Engineer: The site on this DtxR family metal-dependent repressor from Natronococcus is largely helical, with leucines and valines lying among acidic and basic side chains. How does a nanobody cover the greasy parts while accommodating the charges?

The target is MTTVAMEDYLKAIYHGQQETDGRVQTSAVAAHLGVSLPSVSAMFRRLEHRGLVEHQKYRGVTLTAEGQQIAVETVRHCLLLEAYLTKFLDHPDQAAHKEADQLEHHISEKFAEQIRDALDDQ

The starting nanobody, numbered sequentially rather than by an antibody scheme, is QVQLVESGGGLVQAGGSLRLSCTASGRTSGILLMAWFRQAPGKEREFLATVRVLIGRTYYMDSVKGRFTISRDKGKNTVYLQMDSLKPEDTAVYYCTADVDEPGLTRYWGQGTQVTVSS

Structure prediction before any mutation:
């Protein structure tokens, strides 16, 4: 079972991989999440122990297939929640993103499907 | 199943502009993100910009911010990449992607359109 913190890190690594040659540095994740470099290094070791990331030769990680599956599902939940909050609950874009970022870890797949169905009815 | 077709590529002089289009077809109601990538000869594919199609929020890499603009036509599932102040370094095949609300957030790719910027 992955923790909320693990999912936040996996999501950050997933986004960072899109912006680089596929390797994501400790410093990039620290800056993105607003946490210390030692905290990121410790989390990278825990994620590697669970088979969710792999270390690369020069200060970086990539997601494993399992790590990517968790990351993309977290992203998918965030995008659905953000759209729901914006379109149905009149949240401003920035507030919708912040709220979705908090809620993404806690919704069921059934709830995500219900959100998608409501969005499709538009 | 989503199909993506890019258009608008071509030859342009440095300092010029081009507008790329990407039209999605098929099961487009599930598209959550659309994005542009490029790949220059001998280089790895590079992410450029994305739009969250349901809400319109955009994001740009620093390398193109201020020169490139991603936008969308809400009714047609079409995204655009307006490229201004083009440089020879922008020469690449440009690809459109769509990430779909499926397990694994499946990413579909277009065939690519060539952009060549002459000096």
């Amino acid at each position: 079972m992955t923790t909320v913190a693990m999912e936040d890190y996996l999501k950050a690594i997933y986004h960072g991989q899109q912006e680089t040659d596929g390797r994501v540095q400790t410093s990039a994740v620290a800056a993105h999440l607003g946490v210390s470099l030692p905290s990121v290094s410790a989390m990278f070791r825990r994620l590697e122990h669970r088979g969710l990331v792999e270390h690369q030769k020069y200060r970086g990680v990539t997601l494993t297939a399992e790590g990517q599956q968790i990351a993309v599902e977290t992203v998918r939940h965030c995008l659905l929640l953000e759209a729901y909050l914006t379109k149905f609950l009149d949240h401003p874009d920035q507030a919708a993103h912040k709220e979705a970022d908090q809620l993404e870890h806690h919704i069921s797949e059934k709830f995500a499907e219900q959100i998608r169905d409501a969005l499709d009815d538009q | 199943q989503v199909q993506l077709v890019e258009s608008g590529g071509g030859l342009v002089q440095a300092g010029g502009s081009l507008r790329l289009s990407c039209t999605a077809s098929g099961r487009t109601s599930g598209i959550l993100l659309m994005a542009w990538f490029r790949q220059a000869p001998g280089k790895e594919r590079e992410f450029l910009a994305t739009v969250r199609v349901l809400i319109g929020r955009t994001y740009y890499m620093d390398s193109v911010k201020g020169r490139f603009t991603i936008s969308r036509d809400k009714g047609k599932n079409t995204v655009y990449l307006q490229m201004d102040s083009l440089k020879p370094e922008d020469t690449a095949v440009y690809y459109c992607t769509a990430d779909v609300d499926e397990p694994g957030l499946t990413r579909y790719w277009g065939q690519g359109t060539q952009v060549t910027v002459s000096s």

Analyst: Every structure and binding outcome here is computed, not measured. Initially, binder L32, L33 and L105 cover the target's hydrophobic stretch from V72 to L79. Binder R52 and R57 pair with target E82, and binder D101 with target R76 and R116. The best design so far is the template for each candidate.

Engineer: True or false: I55->S/D101->G binds less tightly than the start.

Analyst: False; it is predicted to bind more tightly and becomes the template. In CDR2, isoleucine lies against target E82, A83 and T86, while serine meets T86 and D93, polar neighbours that may suit it. In CDR3, glycine gives up the salt bridges but forms a backbone hydrogen bond to target R76. Neither substitution can be credited alone.

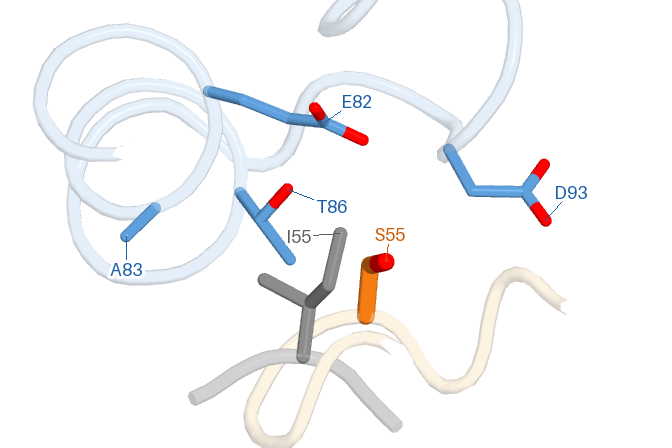
I55->S near target E82, A83, T86 and D93, with the old side chain gray, the new one orange and target residues blue. The close-ups each come from a single predicted structure, whose polar contacts are dashed; the discussion ignores those that don't recur across predictions.

Engineer: What's the binding outcome of L54->Y/G101->D/G104->P?

Analyst: A predicted improvement, so all three carry forward. Tyrosine in CDR2 keeps leucine's contacts with target A83 and K87 and also reaches L119. The restored aspartate pairs with target R76 and R116. Proline loses glycine's backbone hydrogen bond to target E73 and makes no lasting contact, though it may stiffen CDR3.

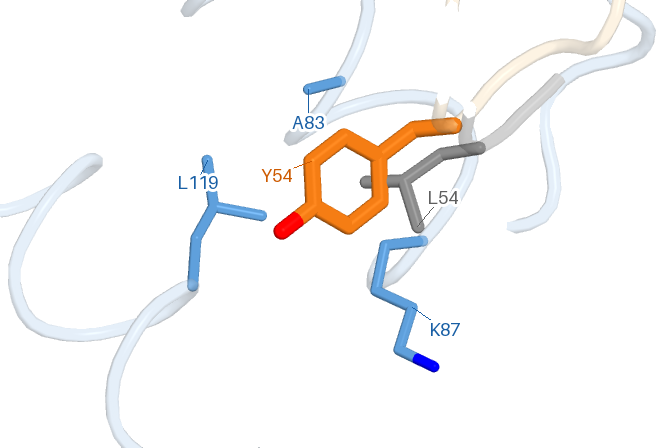
L54->Y beside target A83, K87 and L119.

Engineer: Would the nanobody bind better or worse after Y59->F/E102->R?

Analyst: Worse, by prediction. Phenylalanine in CDR2 still touches target E19 but lacks the hydroxyl that hydrogen-bonds to it. Binder E102 only grazes target R116; arginine there gains salt bridges to target E113 and D117 but brings positive charge close to R116. That repulsion or the missing hydroxyl may outweigh the gains.

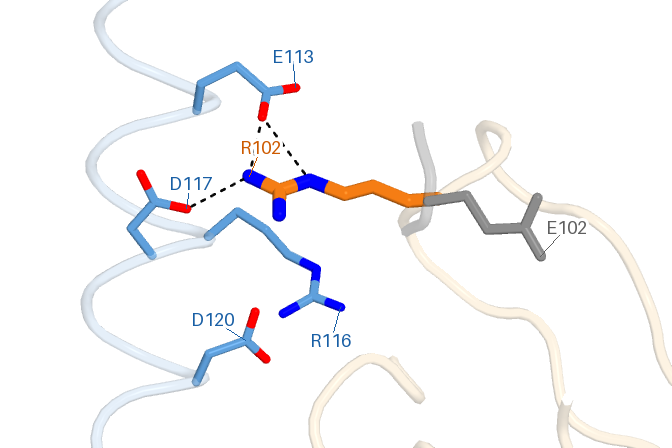
E102->R among target E113, R116, D117 and D120.

Engineer: True or false: D101->V/L105->V weakens binding.

Analyst: True, and the predicted loss is large. V101 touches target R76, L79 and L80 but cannot form aspartate's salt bridges. V105, also in CDR3, keeps target R76 and L79 but falls short of V72. The added hydrophobic contact apparently does not repay these losses.

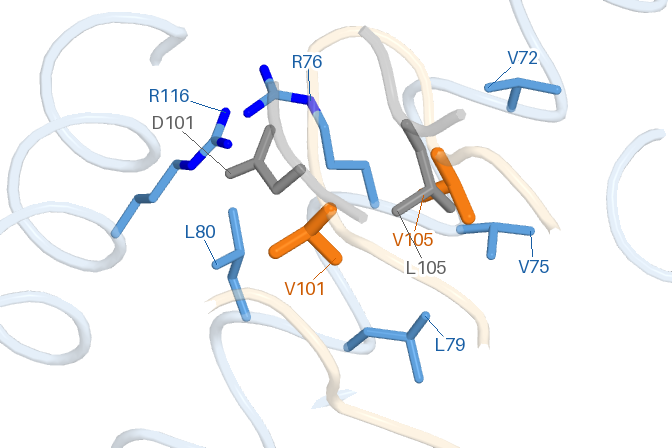
D101->V/L105->V with target V72, V75, R76, L79, L80 and R116.

Engineer: What comes of L32->N/D101->H?

Analyst: A large predicted reduction, with no reliable binding arrangement from which to read new contacts. Binder L32, in CDR1, rests on target L79 and L80, which plausibly suit a polar amide poorly. Histidine also removes the negative charge facing the target arginines.

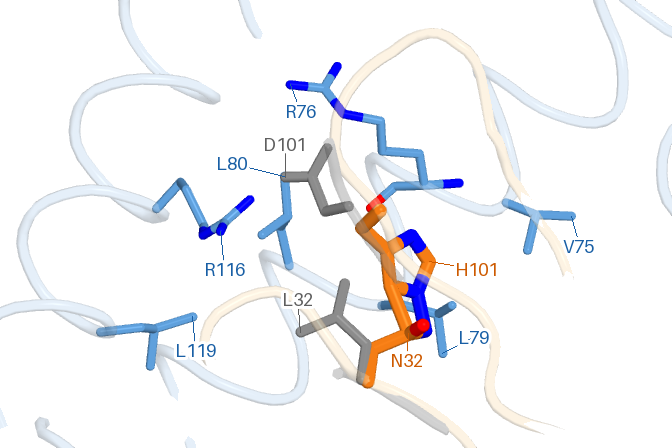
L32->N/D101->H laid onto the template's pose, near target V75, R76, L79, L80, R116 and L119.

Engineer: Better or worse after L32->I/P103->E?

Analyst: Far worse in the prediction, again without a trustworthy placement. Isoleucine stays hydrophobic but branches nearer the backbone, which might spoil the fit against target L79 and L80. Glutamate replaces a proline that leans on target R76 and may shape CDR3. Either could be responsible.

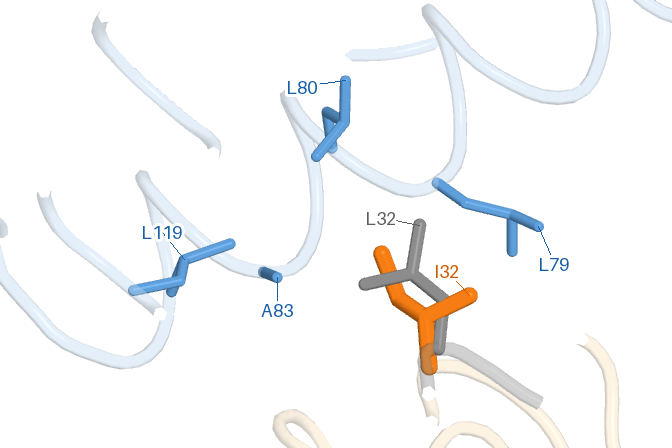
L32->I near target L79, L80, A83 and L119.

Engineer: True or false: R57->Q/L105->E binds less tightly than the template.

Analyst: True; expected binding drops sharply, and the complex cannot be modelled with confidence. Binder R57, in CDR2, pairs with target E82 and hydrogen-bonds to H97, and glutamine cannot keep that charge pair. Glutamate would put a charge where leucine covers target V72 and L79, probably at a cost.

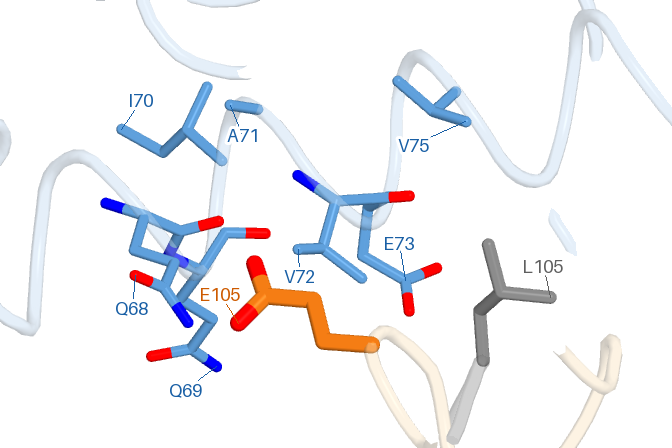
L105->E laid onto the template's pose, beside target Q68 through E73 and V75.

Engineer: What's the outcome of Y54->L/R107->E?

Analyst: A steep computed reduction. Leucine keeps target A83 and L119 but loses the side-on contact with K87. In CDR3, arginine's hydrogen bond to target Q18 gives way to a glancing touch from glutamate. Binder Y59 and M61 also lose their contacts with target E19, suggesting that this edge loosens.

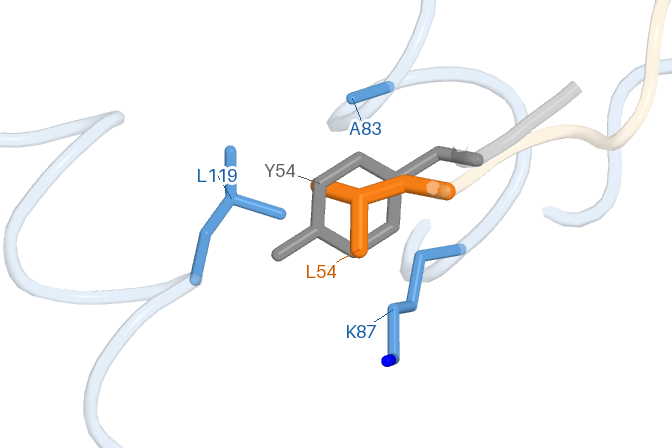
Y54->L beside target A83, K87 and L119.

Engineer: Would L33->Q/Y54->L/S55->I bind better or worse?

Analyst: Neither; predicted binding is similar, and the template stays. Glutamine in CDR1 touches target L79 as leucine does. L54 loses target L119 but gains a backbone hydrogen bond to K87. I55 trades serine's hydrogen bond to target E82 and contact with D93 for contact with A83. Since leucine at 54 is tolerated here, R107->E looks the likelier cause of the previous drop, though the backgrounds differ.

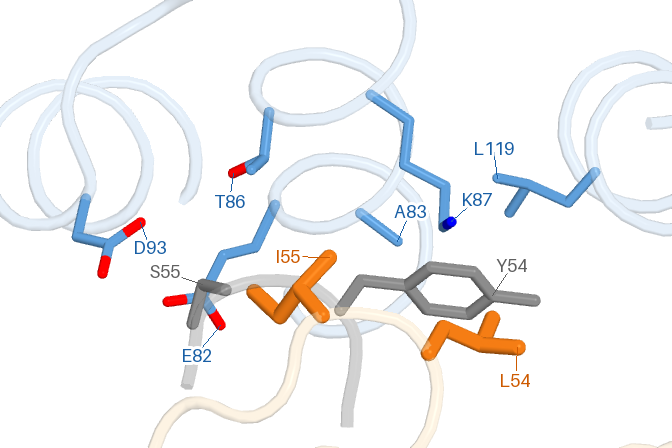
Y54->L/S55->I with target E82, A83, T86, K87, D93 and L119.

Engineer: True or false: S29->G/D101->N/R107->Q loosens binding.

Analyst: True, it is predicted to bind less tightly. Position 29, in CDR1, only skims the target either way. Asparagine hydrogen-bonds to target R76 but forfeits the salt bridges, and glutamine loses arginine's hydrogen bond to target Q18. Those polar losses are the likely cost.

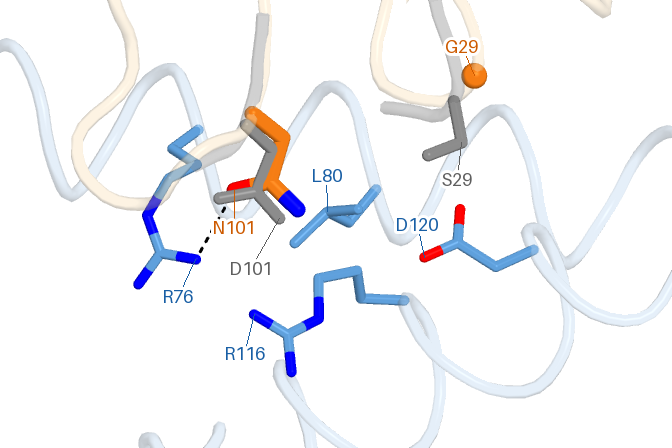
S29->G/D101->N near target R76, L80, R116 and D120.

Engineer: What does L32->I/R57->S/L105->T do to binding?

Analyst: It brings a large predicted reduction and leaves the docking uncertain. Isoleucine reshapes the side chain over target L79 and L80, serine removes the charge facing target E82, and threonine offers target V72 and L79 less hydrophobic surface. Their shares cannot be separated.

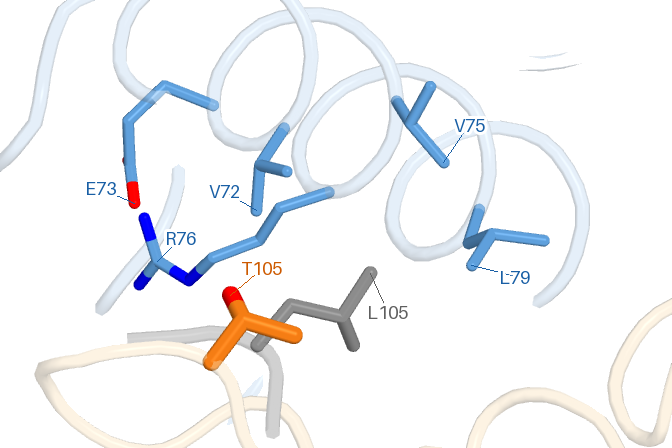
L105->T laid onto the template's pose, near target V72, E73, V75, R76 and L79.

Engineer: Better or worse with D101->P/L105->R?

Analyst: Much worse, as modelled, and the nanobody shifts position. Proline touches target R76 and makes a backbone hydrogen bond to Q69, but the salt bridges vanish. Arginine finds no stable partner in place of leucine's, perhaps repelled by target R76. Binder L32 also leaves target L79 and L80.

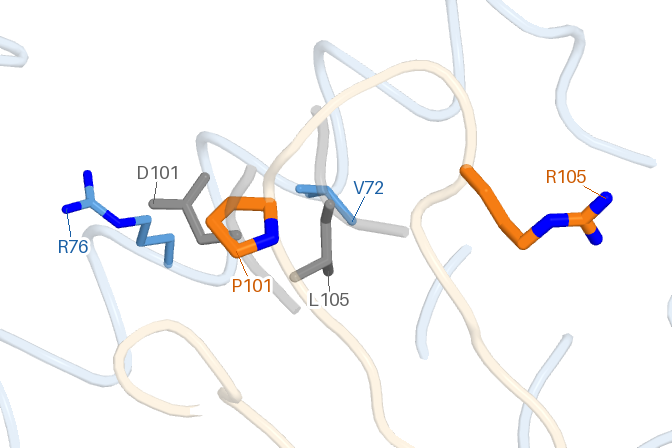
D101->P/L105->R with target V72 and R76, the old binder laid onto the new pose.

Engineer: True or false: P104->H/L105->F binds less tightly.

Analyst: True, by a wide predicted margin. Histidine, like proline, has no persistent target contact, and phenylalanine touches target V72, R76 and L79 just as leucine does, so local contacts don't explain it. Farther off, binder R57 loses target E82 and H97, and binder P103 loses target R76, possibly because CDR3 sits differently.

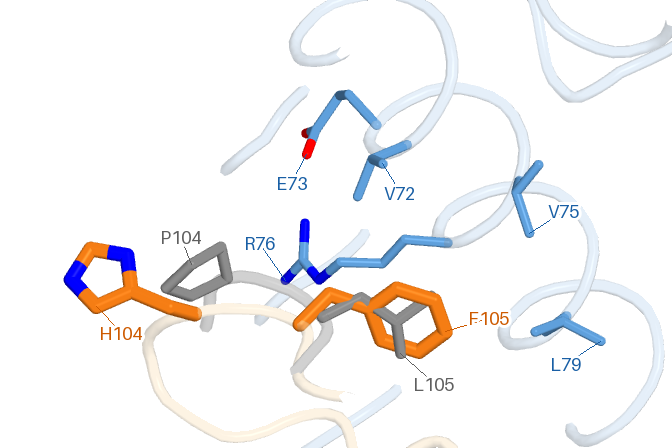
P104->H/L105->F near target V72, E73, V75, R76 and L79.

Engineer: What's the outcome of G30->D/L105->D?

Analyst: A large expected reduction, with no dependable model of the complex. Binder G30, in CDR1, merely brushes target R116, though its flexibility may matter. Aspartate at 105 would replace leucine's cover of target V72 and L79 with a short, charged group that is costly to bury.

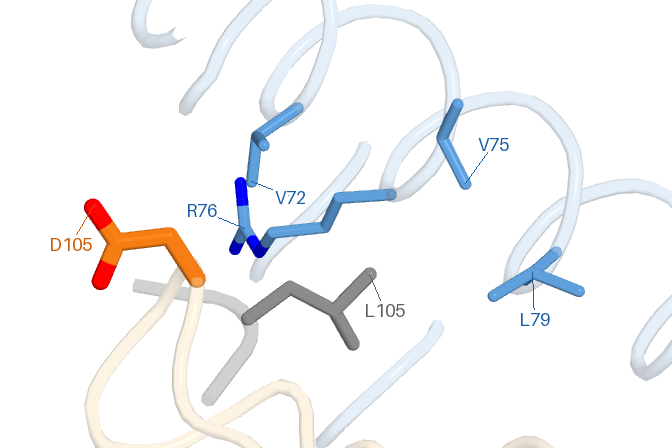
L105->D laid onto the template's pose, near target V72, V75, R76 and L79.

Engineer: Would Y54->N/D101->S bind better or worse?

Analyst: Far worse, according to the prediction. Asparagine keeps only target A83, losing K87 and L119. Serine touches target R116 and makes a backbone hydrogen bond to R76, without salt bridges. Losing both bulk and charge pairing probably accounts for it.

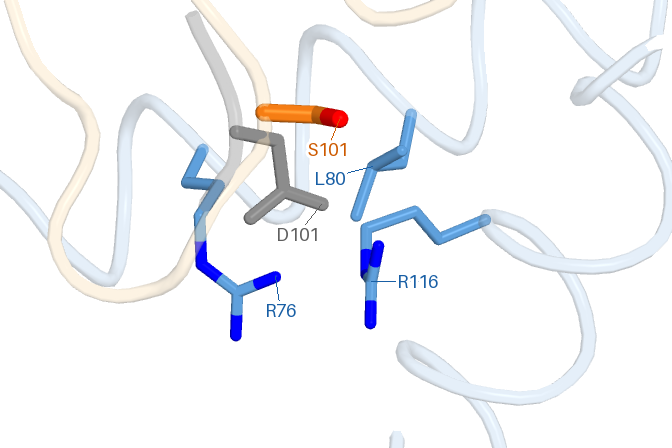
D101->S beside target R76, L80 and R116.

Engineer: True or false: L33->V/R52->N binds less tightly than the template.

Analyst: False; predicted binding is tighter, and both substitutions carry forward. Valine keeps leucine's contact with target L79. In CDR2, arginine touches target L79 and forms a salt bridge to E82, whereas asparagine just hydrogen-bonds to E82. With binder R57 still supplying the charge, smaller side chains may fit more comfortably, but the contacts alone don't explain the gain.

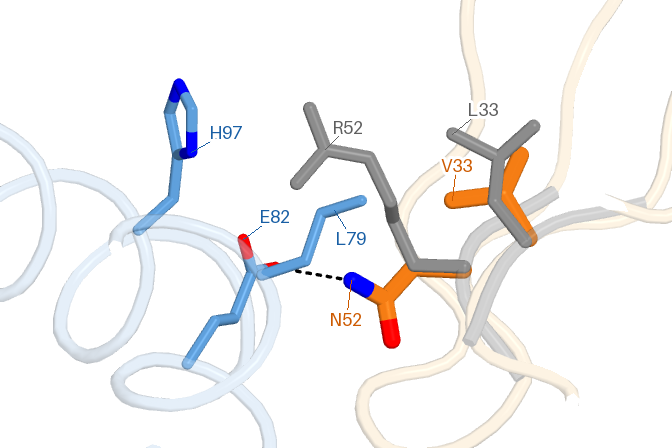
L33->V/R52->N with target L79, E82 and H97.

Engineer: Which design comes out best overall?

Analyst: That last candidate, predicted to bind far better than the start, with a confidently modelled interface. Its net substitutions are L33->V/R52->N/L54->Y/I55->S/G104->P.

Its sequence is QVQLVESGGGLVQAGGSLRLSCTASGRTSGILVMAWFRQAPGKEREFLATVNVYSGRTYYMDSVKGRFTISRDKGKNTVYLQMDSLKPEDTAVYYCTADVDEPPLTRYWGQGTQVTVSS

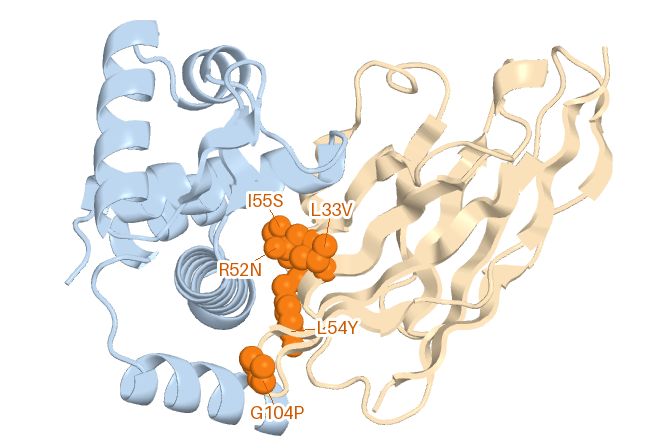
The final complex, target pale blue and binder pale orange, with side chains that differ from the start as orange spheres.

Engineer: So what does this target want from a binder?

Analyst: The predictions favor hydrophobic cover for target L79 and L80, ringed by matched polar partners. That means leucine at binder positions 32 and 105, with valine fitting at 33. Binder D101 meets target R76 and R116, although glycine there appears in one improved candidate. Target E82 takes a charge from binder R57 and hydrogen bonds from N52 and S55. Position 54 suits a large side chain, tyrosine or leucine, against target A83, while binder Y59 and R107 hydrogen-bond to target E19 and Q18.

Every candidate replacing binder L32, R57 or L105 fares far worse in the predictions, even with hydrophobic replacements for the leucines. Substitutions always come in groups, so blame for any one is an inference. Still, the predictions favor avoiding charge or altered shape at those leucines, keeping the arginines at 57 and 107, and not trading the aspartate at 101 for a neutral side chain.